Engineer: The surface our binder covers is a patch of helices and loops, rich in arginine and lysine, on a symmetrical bis(5'-nucleosyl)-tetraphosphatase from Chloroflexota.

The target sequence is MLSRTGERIADRVGALPEGLRQHIYRVQQVALDLARQHSIEEEKARLGALAHDVARTMNGEELLRNAREFGITVHPVEEKVPILLHGPVGAEILKRMDGLDDQDVYEAVYWHSTAHAGLGPVGKVVFLSDKLDPQKVSRYPFQRELGDLAVKSLDRAIFEFLNRELVSLLQKGSLVHPVEVEARNDLAIKML

The starting 91-residue minibinder is MIRISRPDVYRIIDDSEYMFTPDGYKRIRKVADRFMEAHKGEEEVDLDAFARYLKRNLAPKDLQKLLKFLRDRKSSSPDGDHANLLRLLQR

This is the structural model for those sequences.
């Protein structure tokens, strides 16, 4: 049963393009399963996963404009790669338009692309669930290994994903968002 | 020659999903899979070859949706992959 906020979010998602809705629903199921395995608040994980991509259809100009309007500080990397703002912009839309006041769900949406140092359990589930979409196996050749690891430890799975992603970005000479490095190091400190 | 990794080919295809119905997405994914199977064992492939393959093997409606996606996301790829593929598809 959805709260009034949950109903507004579901209506917003229902208005998204069909292909994006299908991605969101697959991620939602992964998040529910993963939350159960770790005894994390299932309804928060479900809601965070449902909501994580509400700004995904915005183009770069729209994302930058909305970020500035919302008072989001835009990093130079985000100026060059505006899609990185769809988490932050999406979270603000949910807060401002749909009445989202659950900080765990807000944070899960906000940081779902990059992770974040000190990210809470709901956010960790949503972050991983987005990478574990069954349709993404070719994009992430290590996805099965990542899934097996996620069942055992969210932190180890996120650490492994971030390590692989950072190595890939560096090898290509691509921009790296500092938040990803900080998130990786936050986990490394806890685990080493 | 512009080289692109197998995972990055699938990043483009996966990121385009919102432009398609589920059936449309299955069609473009199948075309990409056939190309990548023909290049099995190669860590990177020629992006121009991929663009030519897409032009020959996608229905016009699917190609137009892919072009719109790439235009809308031209600056969203950290490597310029979207802009490069867009340019090659328009040649």
């Amino acid at each position: 049963m959805l709260s009034r906020t949950g109903e507004r979010i579901a209506d917003r998602v229902g208005a998204l393009p069909e292909g994006l809705r299908q991605h969101i629903y697959r991620v939602q199921q992964v998040a529910l399963d993963l939350a159960r395995q770790h005894s994390i608040e299932e309804e928060k994980a479900r809601l965070g996963a449902l909501a994580h991509d509400v700004a995904r259809t915005m183009n770069g100009e729209e994302l930058l404009r909305n970020a500035r309007e919302f008072g989001i500080t835009v990093h130079p990397v985000e100026e060059k790669v505006p899609i990185l703002l769809h988490g932050p912009v999406g979270a603000e839309i949910l807060k401002r338009m749909d009445g989202l006041d659950d900080q765990d769900v807000y944070e899960a949406v906000y940081w779902h692309s990059t992770a974040h140092a000190g990210l809470g359990p709901v956010g960790k589930v949503v972050f991983l669930s987005d990478k574990l979409d069954p349709q993404k196996v070719s994009r992430y050749p290590f996805q099965r290994e990542l899934g097996d690891l996620a069942v055992k430890s969210l932190d180890r799975a996120i650490f492994e994903f971030l390590n692989r992603e950072l190595v890939s970005l560096l090898q290509k000479g691509s921009l790296v968002h500092p938040v990803e490095v900080e998130a990786r190091n936050d986990l490394a400190i806890k685990m080493l | 020659m512009i080289r692109i990794s197998r995972p990055d080919v699938y990043r483009i295809i996966d990121d385009s999903e919102y432009m398609f119905t589920p059936d449309g997405y299955k069609r473009i994914r199948k075309v990409a899979d056939r190309f990548m199977e023909a290049h099995k064992g190669e860590e990177e492939v020629d992006l121009d070859a991929f663009a030519r393959y897409l032009k020959r093997n996608l229905a016009p409606k699917d190609l137009q949706k892919l072009l719109k996606f790439l235009r809308d996301r031209k600056s969203s790829s950290p490597d310029g992959d979207h802009a490069n593929l867009l340019r090659l598809l328009q040649r």

Analyst: Every structure and binding effect we discuss is computed, not measured. We compare each candidate with the working design, the best so far.

Engineer: Binder Y18, in helix 1, rests against target L20 and T57. Would Y18V make a stronger or weaker candidate?

Analyst: Neither; predicted binding seems equivalent. Valine keeps L20 but loses T57, and binder R29 loses its hydrogen bond to target Q135. Both contacts seem dispensable here. The working design stays, since only improvements carry forward.

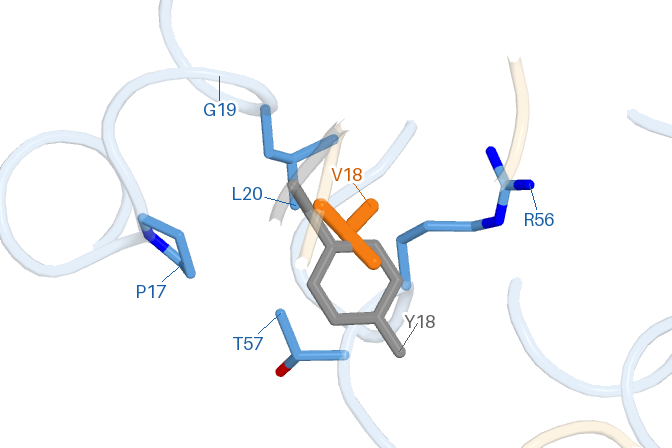
Y18V near target L20 and T57, with the old side chain gray, the new one orange and target residues blue. These views use one predicted model apiece and draw its polar contacts as dashes; the text goes by what most predictions agree on, which may be fewer bonds.

Engineer: Binder E17 touches target G19 and forms a salt bridge with R26, while the binder's loop residue P78 grazes target V81 and S174. Does E17R with P78D improve complementarity?

Analyst: No, predicted binding worsens greatly, and no reliable pose emerges. Arginine may repel R26, though either edit could be responsible.

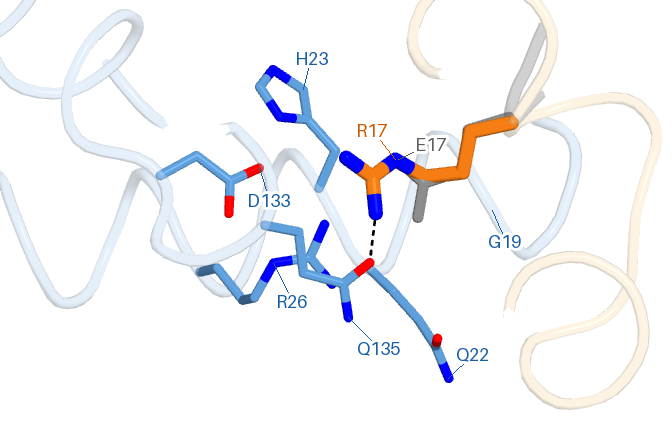
E17R beside target G19, R26 and D133.

Engineer: Binder Y10, in helix 1, lies against target S138 and R139. Is Y10D predicted to bind more strongly?

Analyst: No, it appears to bind far more weakly, and its placement is uncertain. A negative charge near R139 apparently cannot replace the ring's broad packing surface.

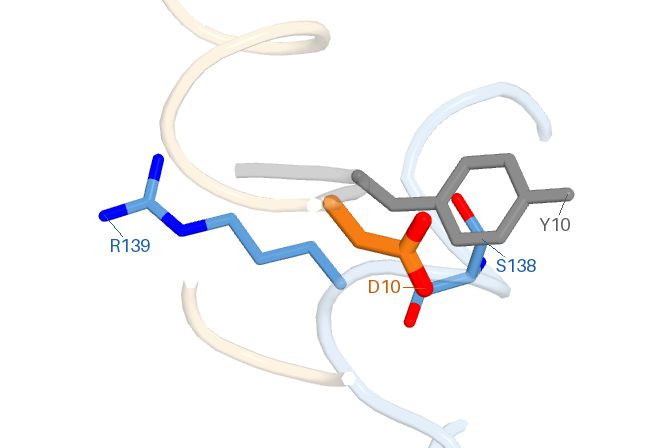
Y10D beside target S138 and R139.

Engineer: State whether Y10R, replacing that same ring, is favourable or unfavourable.

Analyst: Unfavourable, by prediction. Arginine only brushes S138, and the binder shifts. Its D14, S75 and S76 gain hydrogen bonds, but P7 and R11 lose packing against target P141 and R139, and D15 loses its salt bridge to target R56. Length alone seems a poor substitute for the ring.

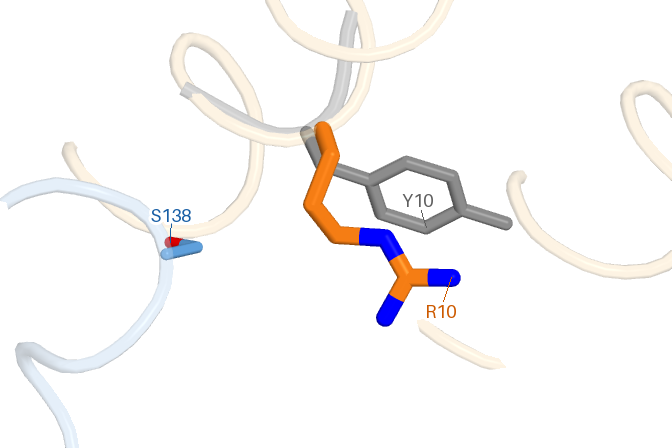
Y10R near target S138, with the old binder overlaid on the new pose.

Engineer: What happens with Y10E and E17Q, changing the binder's ring beside target R139 and its acid beside R26?

Analyst: Predicted binding drops sharply, with no dependable pose. Losing both ring and salt bridge could explain it, but their effects aren't separated.

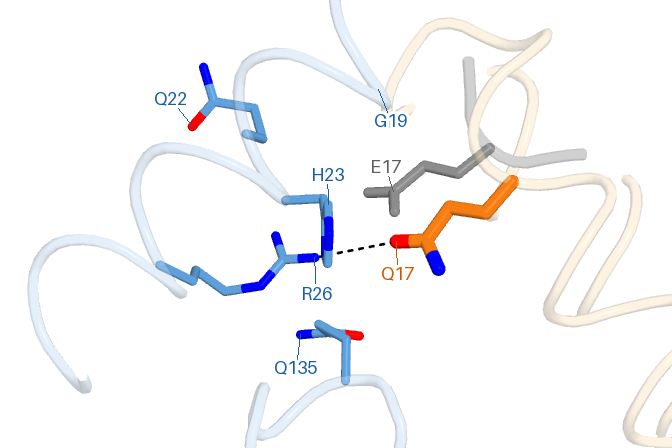
E17Q near target G19 and R26.

Engineer: Binder D79, in a loop, forms a salt bridge with target K172. Would D79S be stronger or weaker?

Analyst: Neither; modelled binding seems equivalent. Serine still touches K172, suggesting the charge is unnecessary.

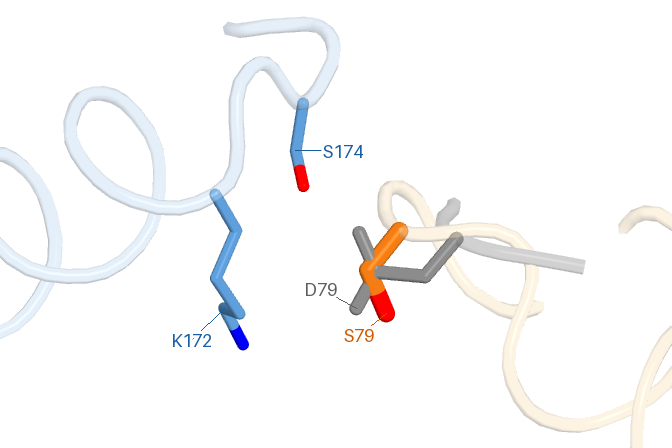
D79S beside target K172 and S174.

Engineer: Back at the binder's tyrosine against target S138 and R139, does Y10N improve the fit?

Analyst: No, predicted binding is much worse, and the pose is unresolved. A neutral replacement suffers as charged ones do, pointing to the missing ring.

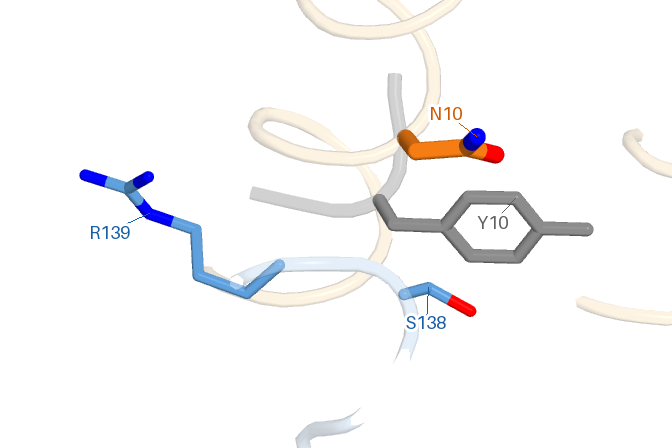
Y10N beside target S138 and R139.

Engineer: In helix 1, binder R11 leans on target R139 despite their like charges, and D14 skims target Q135, K136 and R139. Is R11P with D14L predicted to bind more strongly?

Analyst: No, it appears far weaker, with no trustworthy pose. Proline may disrupt the helix, but removing the acid could also matter.

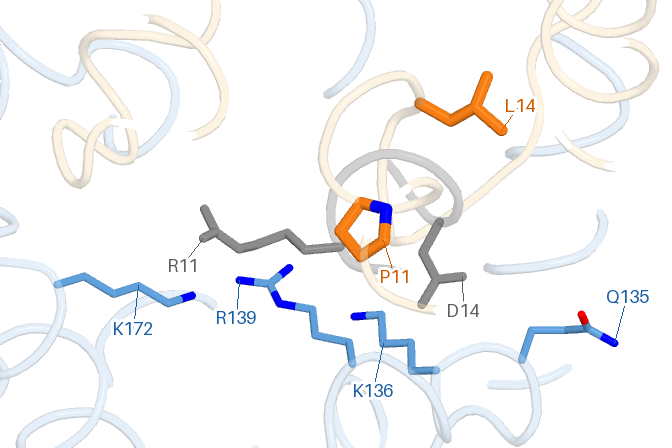
R11P and D14L near target Q135, K136, R139 and K172.

Engineer: Is D79Y, replacing the binder's loop acid paired with target K172, favourable or unfavourable?

Analyst: Neither; the prediction looks neutral. Tyrosine makes no consistent target contact, so this position probably contributes little.

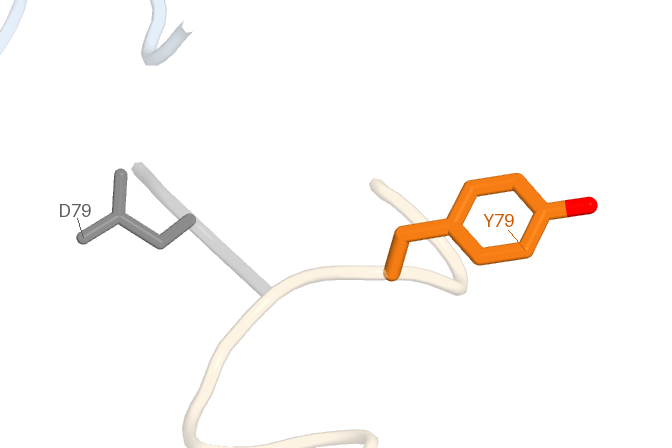
D79Y, with the old binder overlaid on the new pose.

Engineer: What happens when D79A removes that same salt bridge?

Analyst: Predicted binding stays put. Alanine touches target K172, and its backbone hydrogen-bonds to S174, without evident benefit. The starting sequence remains the working design.

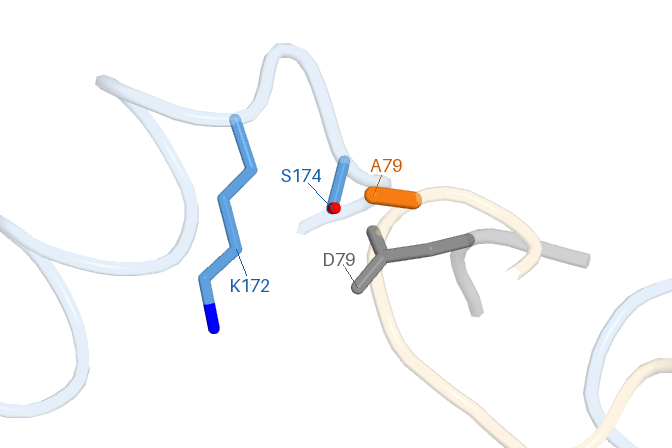
D79A beside target K172 and S174.

Engineer: Binder D8 pairs with target K172. Binder R73, in helix 4, touches target I83 and hydrogen-bonds to the backbone of R56 and M58. Would D8V with R73M be stronger or weaker?

Analyst: Much weaker, the prediction suggests. Neither replacement can keep those polar interactions, but with paired edits and no reliable pose, the cause remains open.

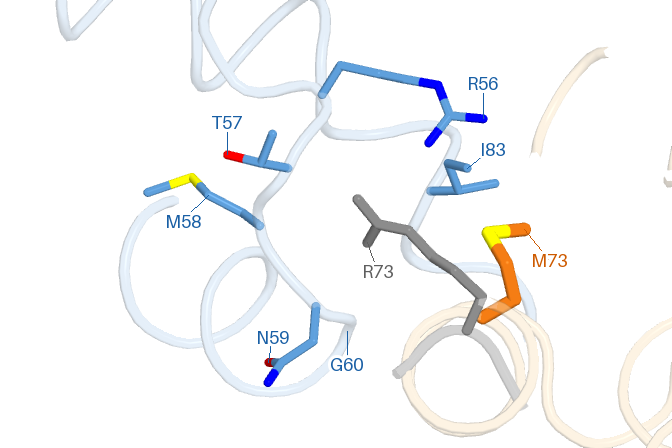
R73M near target R56, M58 and I83.

Engineer: Binder E17 pairs with target R26, while S75, in helix 4, lightly touches target K80, V81 and P82. Does E17Q with S75D improve complementarity?

Analyst: No, modelled binding worsens. Glutamine keeps its contact with target G19 but loses the salt bridge, and aspartate makes only the same glancing contacts. The lost charge pair is a plausible cause, though S75D may contribute.

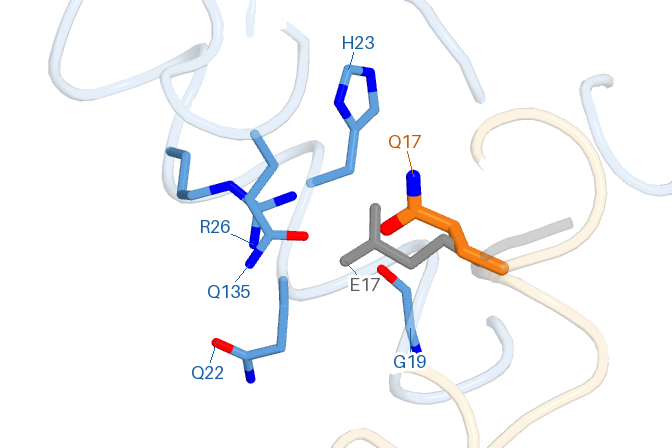
E17Q beside target G19 and R26.

Engineer: Binder R11 sits against target R139 and near K172, while D14 grazes target Q135, K136 and R139. Is R11M with D14K predicted to bind more strongly?

Analyst: No, it appears far weaker and cannot be placed with confidence. Methionine should relieve repulsion, but lysine replaces an acid beside the same basic patch, perhaps costing more. Neither edit is isolated.

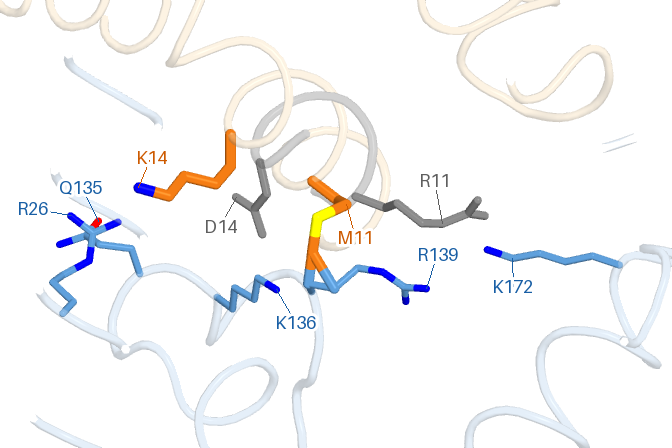
R11M and D14K near target K136, R139 and K172.

Engineer: Binder R73 bonds to the target backbone at R56 and M58, close to R56's positive charge. State whether R73F is favourable or unfavourable.

Analyst: Strongly favourable in the prediction, so it enters the working design. Phenylalanine only brushes target R56 and I83. Elsewhere, binder Y18 gains packing against R56, S75 hydrogen-bonds to the backbone of target G60, and S76 makes a backbone-to-backbone hydrogen bond with I83. Removing the repulsion may let these neighbours settle in.

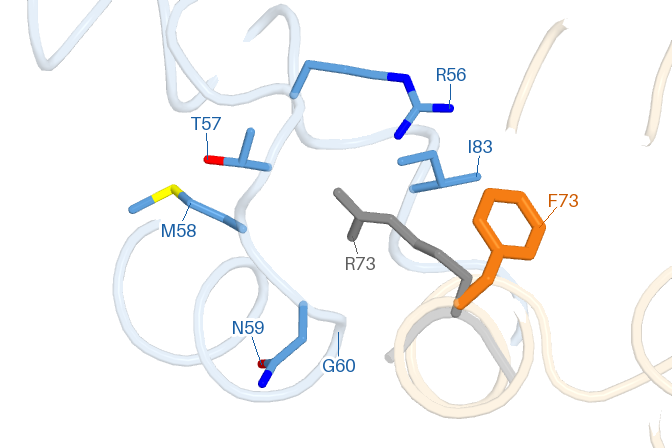
R73F among target R56, G60 and I83.

Engineer: Binder D14 now rests against target R139. What happens with D14L alone?

Analyst: Predicted binding falls steeply, so D14 stays. Leucine contacts target K136 instead, and binder Y10 loses its packing against R139. An acid probably suits this basic patch, which also fits both earlier pairs that replaced it.

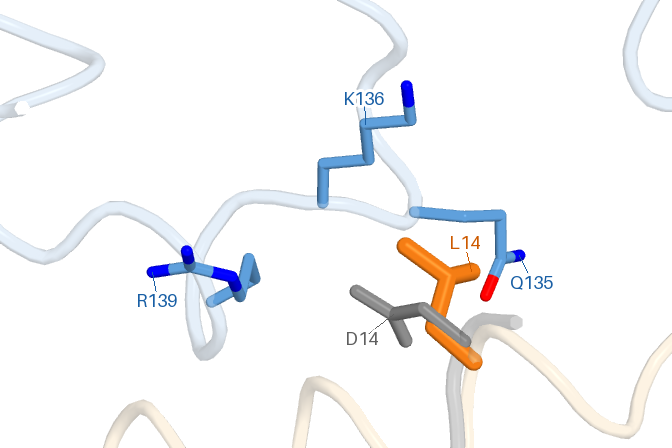
D14L beside target Q135, K136 and R139.

Engineer: Binder Y25, in helix 2, just reaches target Q135. Binder S76, in helix 4, lies against target I83 and hydrogen-bonds to the backbone there and at G60. Would Y25F with S76V be stronger or weaker?

Analyst: Stronger, by prediction, and both join the working design. F25 packs against Q135. V76 gives up the G60 bond but keeps both I83 interactions and adds packing against target N59. Binder D14 loses its packing against R139, apparently tolerably. Closer nonpolar packing may explain the gain, though neither edit can take sole credit.

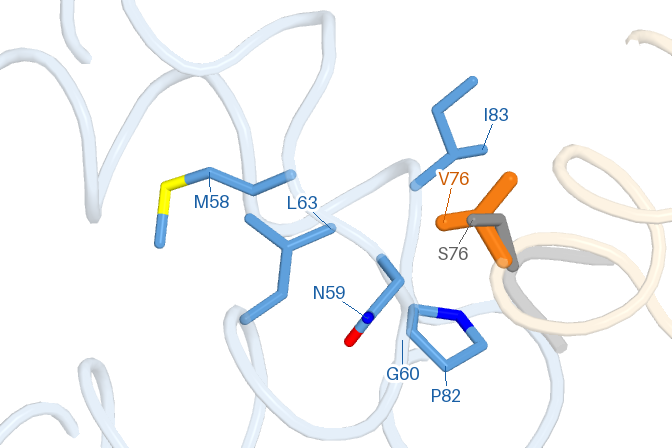
S76V among target N59, G60 and I83.

Engineer: Binder S75 now hydrogen-bonds to the backbone of target G60. Does S75D improve complementarity?

Analyst: No, predicted binding worsens greatly, so serine stays. Aspartate loses that bond and merely skims target K80, V81 and P82. Target K172 also loses packing with binder D8 and a salt bridge with binder D81. Serine's small hydroxyl can donate a hydrogen bond where a carboxylate cannot, which may explain the difference.

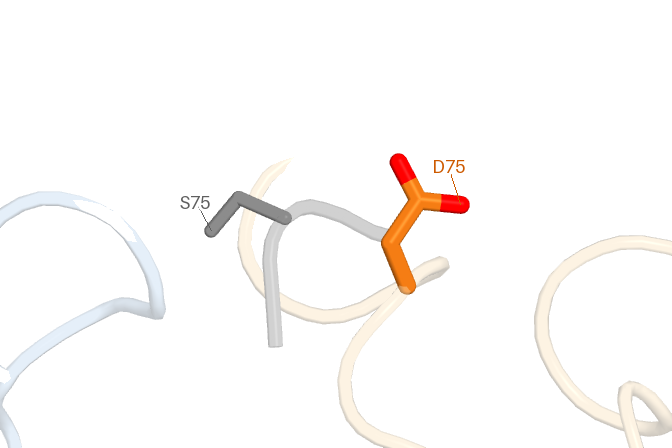
S75D, with the old binder overlaid on the new pose.

Engineer: Which design comes out best overall?

Analyst: The one carrying Y25F, R73F and S76V. Its predicted binding is far better than the start's, and its interface is modelled with confidence.

Its sequence is MIRISRPDVYRIIDDSEYMFTPDGFKRIRKVADRFMEAHKGEEEVDLDAFARYLKRNLAPKDLQKLLKFLRDFKSVSPDGDHANLLRLLQR

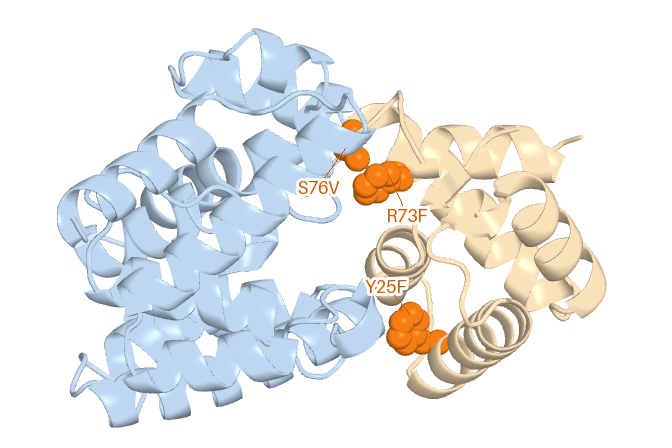
The final complex, with the target pale blue, the binder pale orange and the side chains changed by Y25F, R73F and S76V as orange spheres.

Engineer: What does this target want from a binder?

Analyst: Along binder helix 1, the predictions favour an aromatic ring at position 10 against target S138 and R139, and an acid at 14. Binder D8, D15 and E17 add salt bridges to target K172, R56 and R139, and R26, respectively, though no single edit establishes their individual worth.

In helix 4, they favour phenylalanine over arginine at 73, near target R56 and I83, and a small hydrogen-bond donor at 75 facing target G60. Valine at 76 and phenylalanine at 25 are favoured as a pair. Binder position 79 tolerates varied side chains, and 18 accepts valine.

The predictions argue against trading the binder's Y10 for a nonaromatic polar residue, removing its acid at 14 or adding one at 75. Even on this positive surface, negative charge seems to help only where it preserves the packing and backbone hydrogen bonds.